# Antibody variants against a HicB-like antitoxin

The target is a HicB-like antitoxin domain-containing protein from Ligilactobacillus.

Target sequence: MEETFVAYPIVITPEKNNEYYQYLVFLPDFGTYCQANSIIEALRVAVKFIRDYALTNELPPMKLELPHSIGEQLVTFVNLEMSN

Starting antibody Fv: VH: QVQLVESGGGVVRPGRSLRLSCAASGFTFSDSDMNWVRQAPGKGLEWVAYIVAYSAYSYYRDSVKGRFTISRDDSKNTLYLQMNSLRTEDTAVYYCARNLWVDVRDSLIPLAFEVWGLGTTVTVSS VL: DIVMTQSPLSLSVTPGEPASISCRSSQSLVFVYGNSLLDWYLQKPGHSPQLLIYLASNRASGVPDRFSGSGSGTEYTLKISRVEAEDVGVYYCMQMLNNIATFGQGTKLEIK

Here is the predicted structure of the unmutated complex.
């Protein structure tokens, strides 16, 4: 059993006029959004999503390219260790 | 009232270009993921391209990649499809469509084409 | 690309009788939390397509409850419990896993 590290980009966008969430987190390789109330939480919910996805699906190929940010967006990688 | 109206279709020769527009009203366009879907005469539906809100990520079917460009102008509530190097097999009615966001636990999945336009016809012939 | 195969491609139904349409995918459409990313659409003659079912089994707003969807993995079914004249048209399944969408070939439903 080998352990592997994977990394995926995420795009964090401030959610204006939303009373429940401060940030929208887009995971482009998964076609999914998550919501968060802080940048730290945004990173955590993205990792949680990827782990949950991996329970039932093969992870998409890593491209290791960051998209350009637009406006107030933060674009970064989330990294996680996958063990089989 | 939610509405999508396509325009810019026409008859052109192979190798030429067209730009389709999709005017949106009745909803916050900048918050919506958008698609182009086409249907050749007497044929089924065929997805063409998808553009994400907020990040301008775009995705294409293989047969149009490199020839077509999906884009959006949120200040004009308008979705575009730039079609270059047109081929006879691109002949179709072109629809724009808005995704439904579906809340699944901690995730919002932009799936399902909830709202469709009326379509605009593109004919590519010699 | 994920290939979507519908069966039958044509269906002729007596009004008031049930109808069933199958859709098979070339790979699993199961997403997180057991959800299947599978939609059903109806295109009535001369009209734009309209959404019927999303996530394999959820009816879209305004869709009558005689329409139901089921299935998981690679096999999905749309059922109409009692076909009505307004149900005539072409039915499509569609998947959008990994940001690339593909439709089935379509199933034409006609009234006998």
């Amino acid at each position: 059993m080998e352990e592997t590290f994977v990394a995926y980009p995420i795009v964090i966008t401030p959610e204006k006029n939303n009373e429940y969430y401060q940030y929208l987190v887009f995971l482009p390789d998964f076609g999914t959004y998550c919501q968060a109330n802080s940048i730290i939480e945004a990173l955590r919910v993205a990792v949680k999503f990827i782990r949950d996805y991996a329970l039932t699906n093969e992870l998409p190929p890593m491209k290791l390219e960051l998209p350009h940010s637009i406006g107030e967006q933060l674009v970064t990688f989330v990294n996680l260790e996958m063990s089989n | 009232q939610v509405q999508l109206v396509e325009s810019g279709g026409g008859v052109v020769r192979p190798g030429r270009s067209l730009r389709l527009s999709c005017a949106a009203s009745g909803f916050t366009f900048s918050d919506s993921d958008m698609n182009w879907v086409r249907q050749a005469p007497g044929k089924g539906l065929e997805w063409v391209a998808y553009i994400v809100a907020y990040s301008a990520y775009s995705y294409y079917r293989d047969s149009v990649k490199g020839r077509f460009t999906i884009s959006r102008d949120d200040s004009k509530n308008t979705l575009y499809l730039q079609m270059n190097s047109l081929r006879t097999e691109d002949t179709a009615v072109y629809y724009c469509a808005r995704n439904l966001w579906v809340d699944v636990r901690d995730s919002l999945i932009p799936l399902a084409f909830e709202v469709w336009g009326l379509g605009t016809t593109v004919t590519v012939s010699s | 690309d994920i290939v979507m195969t519908q069966s039958p491609l044509s269906l002729s139904v007596t009004p008031g009788e049930p109808a069933s349409i199958s859709c098979r995918s070339s790979q699993s459409l199961v997403f997180v939390y057991g959800n299947s990313l599978l939609d059903w659409y109806l295109q009535k003659p001369g009209h734009s397509p309209q959404l019927l079912i999303y996530l394999a089994s959820n009816r879209a707003s305004g869709v009558p409850d005689r329409f139901s969807g089921s299935g998981s993995g690679t096999e999905y079914t749309l059922k109409i419990s009692r076909v009505e004249a307004e149900d005539v048209g072409v039915y499509y399944c569609m998947q959008m896993l990994n940001n690339i969408a593909t439709f089935g070939q379509g199933t034409k439903l006609e009234i006998k």

All structures and effects on binding described here are computational predictions, not measurements.

## The heavy and light loops around target Phe49, Tyr53 and Tyr33

The first variant is H:Ser107Ile + L:Asn99Thr (H: and L: mark the antibody's heavy and light chains, each numbered sequentially; target residues have no prefix). H:Ser107 in CDR-H3 rests against Phe49, while L:Asn99 in CDR-L3 hydrogen-bonds to the Pro28 backbone. The pair is predicted to be beneficial and becomes the reference, the best design so far, on which subsequent variants are built.

H:Ile107 touches both Phe49 and Thr32, whereas L:Thr99 gives up the hydrogen bond. Extra nonpolar surface against the aromatic ring plausibly helps, but neither substitution is tested alone.

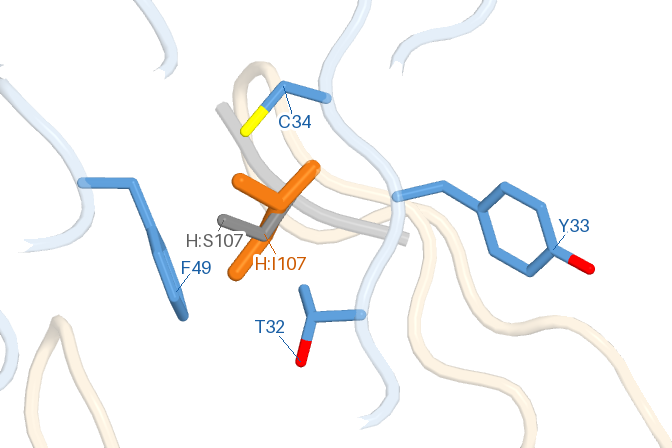
H:Ser107Ile beside Thr32, Tyr33, Cys34 and Phe49, with the old side chain gray, the new one orange and target residues blue. Only one of the repeated predictions is pictured each time, with dashes for its possible hydrogen bonds; the text counts only contacts that most of the models share.

In H:Asp103Asn + L:Asn98Asp, the original heavy-chain residue only grazes Gln35, and the light-chain one hydrogen-bonds to Tyr53. The result is predicted to be neutral, so the reference stands. Both contacts persist, although L:Val32 loses touch with Asp52. The Tyr53 hydroxyl can apparently pair with either an amide or a carboxylate.

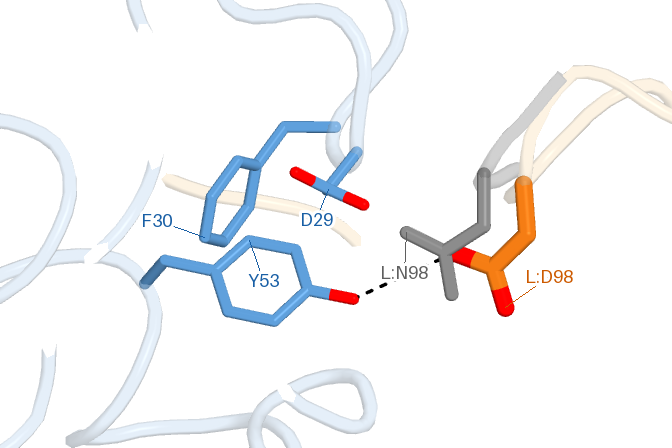
L:Asn98Asp with target Asp29, Phe30 and Tyr53.

H:Asp33Ile replaces a CDR-H1 carboxylate that hydrogen-bonds to target Tyr33. Computed binding goes down, and the substitution is dropped. Isoleucine lies against the tyrosine, but its side chain cannot hydrogen-bond. A new bond from the H:Ala53 backbone to Tyr33 seems insufficient to offset this and the packing lost along CDR-H3.

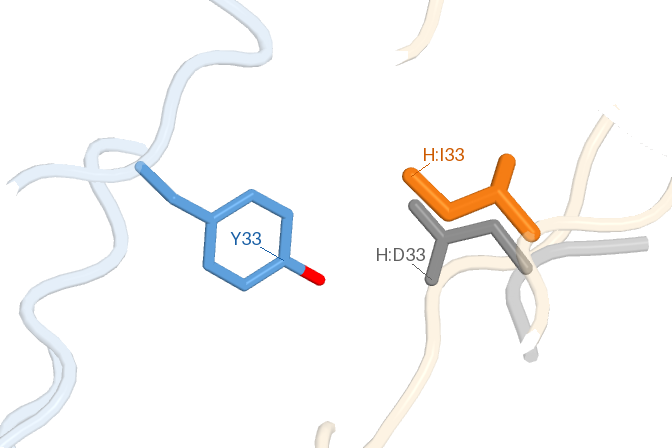
H:Asp33Ile next to target Tyr33.

H:Trp101Arg exchanges a CDR-H3 indole that leans on Leu24 and Tyr33. It is expected to enhance affinity and joins the reference. Arginine gives up Leu24, but both packs against Tyr33 and hydrogen-bonds to it. A long aliphatic stem with a polar tip probably suits tyrosine, which offers both a ring and a hydroxyl.

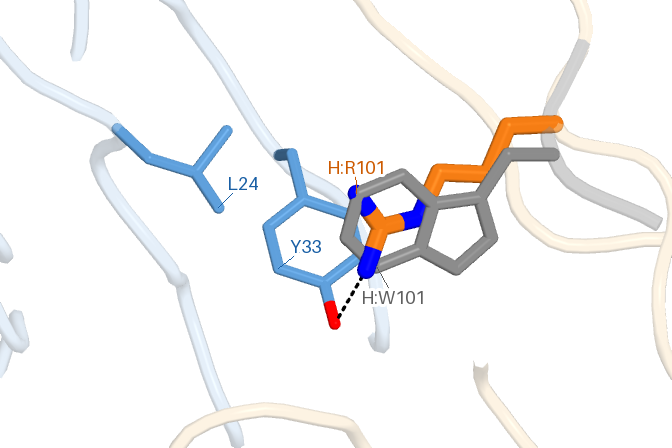
H:Trp101Arg with target Leu24 and Tyr33.

## The target's strands and the Glu15 loop

H:Asp31Ser alters a CDR-H1 residue with no consistent target contact. Computed binding goes up sharply, and the serine is carried forward. It only brushes Glu15, but H:Tyr54 now packs against and hydrogen-bonds to that glutamate, and H:Ala56 reaches Val11, while H:Pro110 leaves Gly31. Removing a negative charge near Glu15 likely relieves repulsion and lets CDR-H2 settle closer.

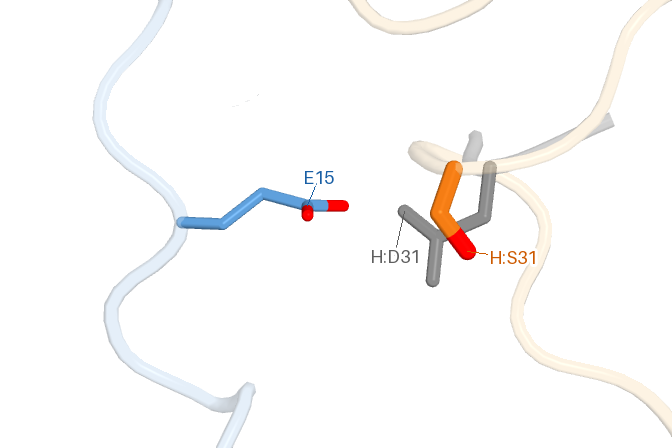
H:Asp31Ser near target Glu15.

H:Leu108Tyr changes a CDR-H3 residue whose backbone hydrogen-bonds to Thr32 and to the Tyr33 backbone, and which nestles against Tyr33 and Gln35. The variant is predicted to be strongly deleterious and is set aside. The new tyrosine retains the Tyr33 contacts but not those with Thr32 and Gln35, and the salt bridge from H:Asp106 to Lys48 disappears. The larger, stiffer side chain may fit poorly along this strand.

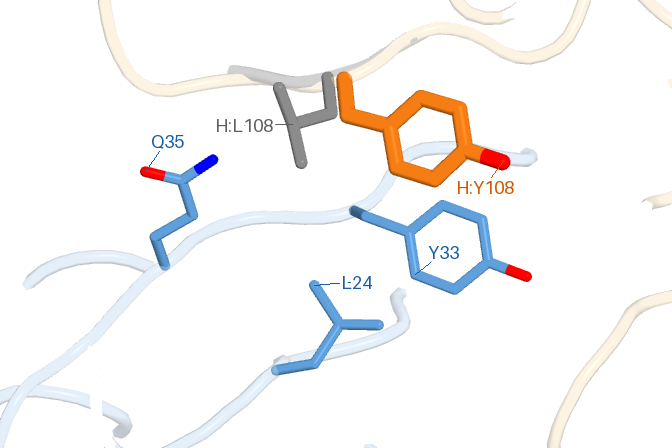
H:Leu108Tyr with target Leu24, Tyr33 and Gln35.

H:Ala56Val + H:Pro110Phe enlarges an alanine seated on Val11 and Phe26 and a proline lying against Tyr33. The combination is far inferior to the reference by the score. H:Val56 merely skims Ile70, H:Phe110 still meets Tyr33, and H:Arg101 stops packing on that ring. Lys48 loses its salt bridge but gains a hydrogen bond from L:Tyr33. Added bulk may shift the antibody, though this variant cannot apportion the blame.

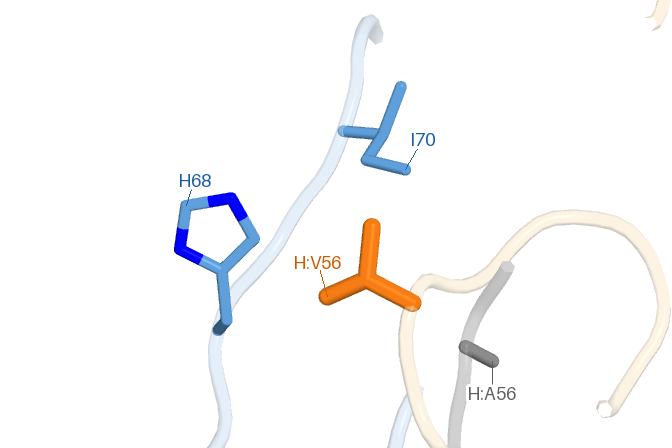
H:Ala56Val near target His68 and Ile70, with the old binder superimposed on the new pose.

H:Asp33Leu returns to the aspartate that touches and hydrogen-bonds to target Tyr33. It is expected to reduce affinity greatly and is not kept. Leucine preserves only the packing, and CDR-H2 loses packing against Glu15, Val11 and Pro28 even as CDR-H3 gains contacts. Together with the isoleucine result, this suggests that the position needs a polar partner for the tyrosine.

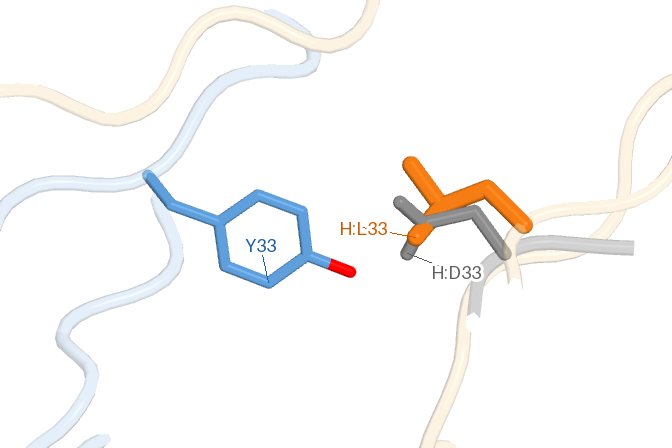
H:Asp33Leu next to target Tyr33.

## CDR-H3 and CDR-L1, from strand to helix

H:Leu108Tyr + L:Val32Ile alters both the leucine on Tyr33 and Gln35 and a CDR-L1 valine that touches the helical residues Phe49, Asp52 and Tyr53. The pair is predicted to destabilize the complex, leaving the reference unchanged.

Here H:Tyr108 packs against Gln35 and hydrogen-bonds to it, but again lacks the Thr32 bond. L:Ile32 keeps the valine's partners, while its neighbors L:Phe31 and L:Tyr33 lose packing on the helix. The penalty is milder than for H:Leu108Tyr alone, so the isoleucine may partly compensate, yet leucine still appears the better fit at H:108.

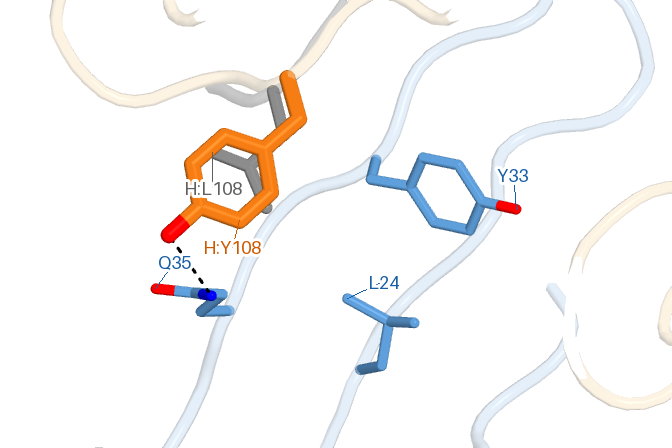
H:Leu108Tyr in the double variant, with target Leu24, Tyr33 and Gln35.

L:Val30Leu lengthens a residue that hydrogen-bonds to Asn57 through its backbone. Computed binding is essentially unchanged, and valine stays. The bond survives, as one might expect of a main-chain contact. A new backbone bond from L:Phe31 to Thr56 may balance the loss of the Lys48 salt bridge and of L:Val32 packing on Asp52. That salt bridge therefore seems dispensable, at least here.

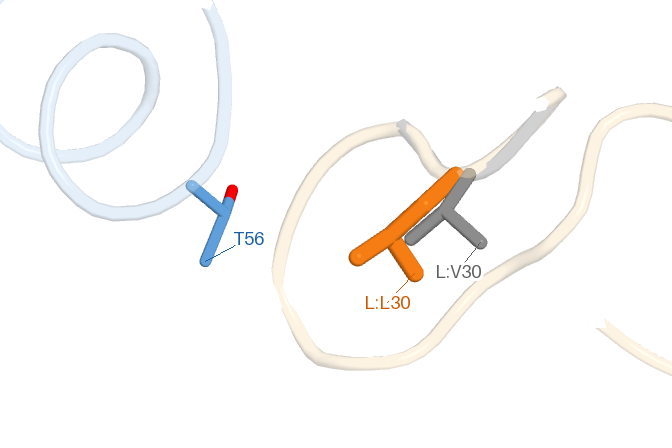
L:Val30Leu beside target Thr56.

## The Phe26 patch and the CDR3 loops

H:Ser55Leu replaces a CDR-H2 serine in glancing contact with Ile70 and Gln73. It is predicted to destabilize the complex severely and is discarded. Leucine reaches Val11 and Phe26, but H:Ala56 loses Val11 and H:Leu108 loses its Thr32 bond. The new side chain probably competes for a surface its neighbor already covers.

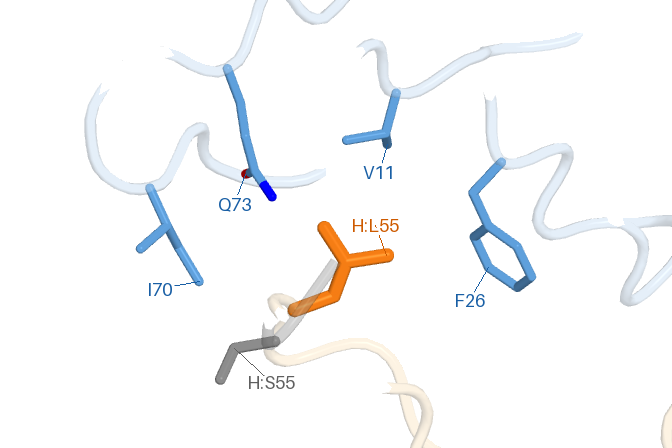
H:Ser55Leu among target Val11, Phe26, Ile70 and Gln73.

L:Ile100Arg puts a charge at a CDR-L3 position that makes no sustained contact with the target. The effect is predicted to be neutral, and the reference is retained. Arginine finds no target partner either, which likely explains the indifference.

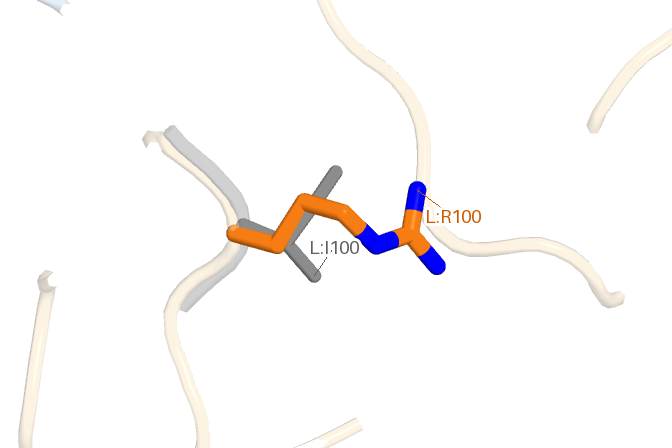
L:Ile100Arg, with no target residue close enough to draw.

H:Tyr59Arg removes a ring that sits against Phe26 and Pro28 and hydrogen-bonds to the Pro28 backbone. It is expected to reduce affinity, so tyrosine remains. Arginine makes none of these contacts and lies near Lys63, probably adding repulsion between like charges to the cost of lost packing.

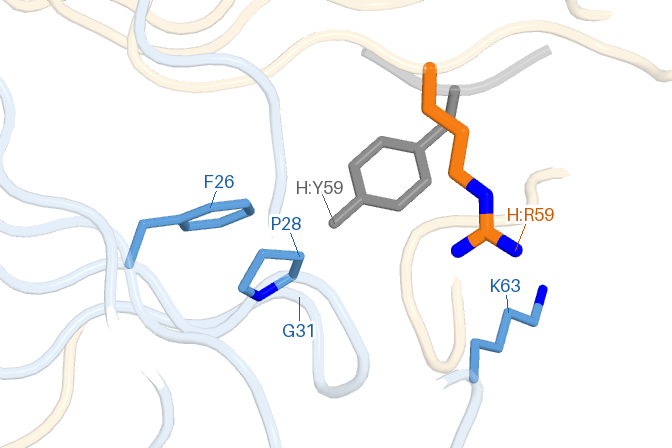
H:Tyr59Arg with target Phe26, Pro28, Gly31 and Lys63.

H:Pro110Phe, now on its own, replaces the proline resting on Tyr33. Computed binding goes down steeply, and the reference keeps proline. Phenylalanine still touches Tyr33 and some contacts form elsewhere, but H:Ala53 loses its bond to Tyr33, and CDR-H2 no longer packs on Glu15 or Val11. Proline's compact, rigid ring may let both loops seat together. This substitution could suffice to explain the earlier result with H:Ala56Val, whose own effect remains unknown.

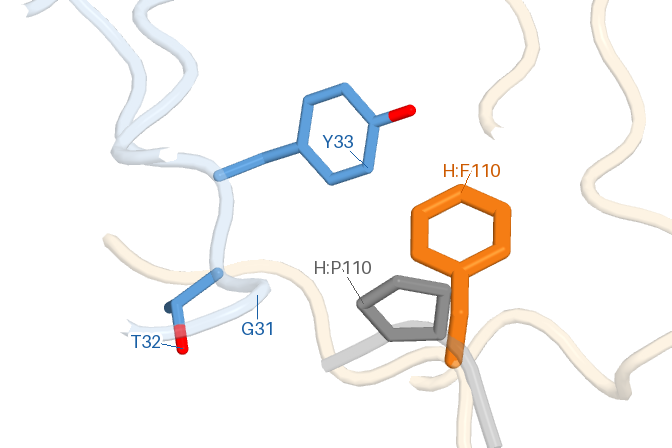
H:Pro110Phe beside target Gly31, Thr32 and Tyr33.

H:Tyr54Gly deletes a side chain that spans Thr13, Glu15 and Leu24 and hydrogen-bonds to Glu15; the residue's backbone also bonds to Gln73. The variant is predicted to be highly deleterious and is not adopted. Glycine manages only a faint contact with Ile70, and H:Ala53, H:Ala56 and H:Tyr59 each lose an interaction. The tyrosine appears to anchor the whole loop.

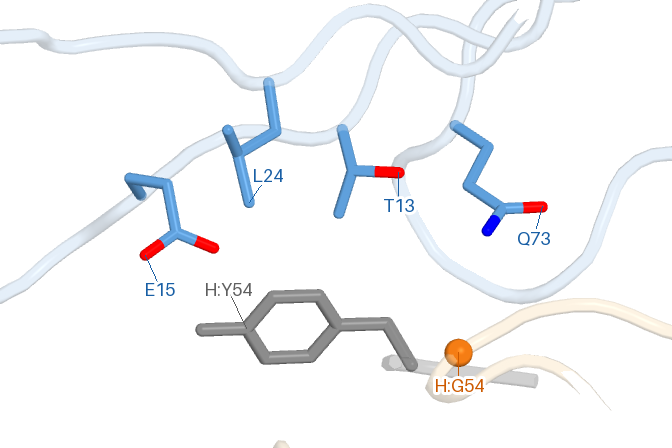
H:Tyr54Gly with target Thr13, Glu15, Leu24 and Gln73.

H:Tyr57Gly deletes another CDR-H2 ring, which lies across Phe26, Pro28 and Pro67. By the score it is about level with the reference, which stays in place. Glycine hardly reaches Phe26, H:Tyr59 loses packing on Pro28, and the H:Leu108 bond to Thr32 goes too. The contacts do not explain why these losses are tolerated.

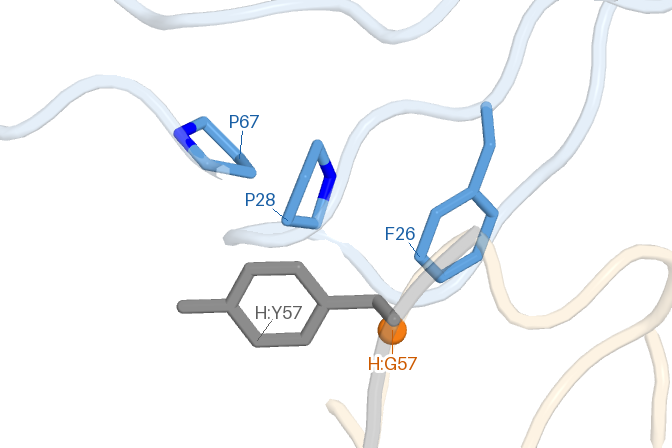
H:Tyr57Gly with target Phe26, Pro28 and Pro67.

## The interface as a whole

The best design carries H:Asp31Ser + H:Trp101Arg + H:Ser107Ile + L:Asn99Thr. It is far superior to the start by the score, and its interface is modelled with confidence.

Its sequence: VH: QVQLVESGGGVVRPGRSLRLSCAASGFTFSSSDMNWVRQAPGKGLEWVAYIVAYSAYSYYRDSVKGRFTISRDDSKNTLYLQMNSLRTEDTAVYYCARNLRVDVRDILIPLAFEVWGLGTTVTVSS VL: DIVMTQSPLSLSVTPGEPASISCRSSQSLVFVYGNSLLDWYLQKPGHSPQLLIYLASNRASGVPDRFSGSGSGTEYTLKISRVEAEDVGVYYCMQMLNTIATFGQGTKLEIK

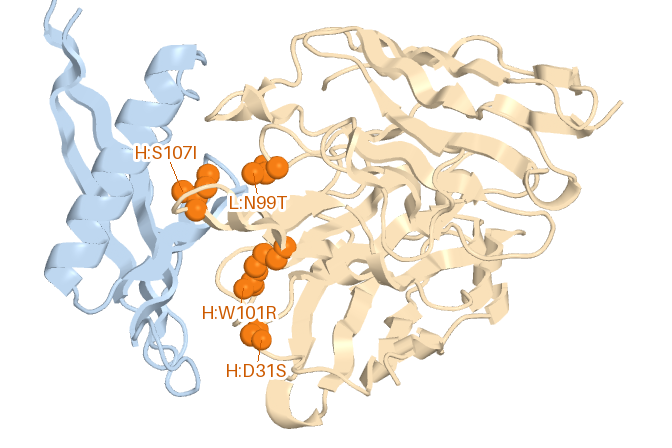
The whole complex, with the target pale blue, the antibody pale orange and side chains that differ from the start as orange spheres.

The predictions favor surrounding target Tyr33 with both polar and compact nonpolar groups: aspartate at H:33 and arginine at H:101 for hydrogen bonds, leucine at H:108 along the strand, and proline at H:110. In CDR-H2 they favor tyrosine at H:54, over Thr13, Glu15 and Leu24, and at H:59, over Phe26 and Pro28. A small, uncharged residue at H:31 appears to help that loop approach Glu15.

The target's helix is covered by nonpolar L:Phe31, L:Val32 and H:Ile107, with hydrogen bonds from L:Tyr33 and L:Asn98, although H:Ile107 is supported only together with L:Asn99Thr. Positions H:57, H:103, L:30, L:98 and L:100 tolerate the substitutions tried.

The predictions disfavor like charges near Glu15 or Lys63, aliphatic replacements at H:33, added bulk at H:55, H:108 or H:110, and removal of the ring at H:54.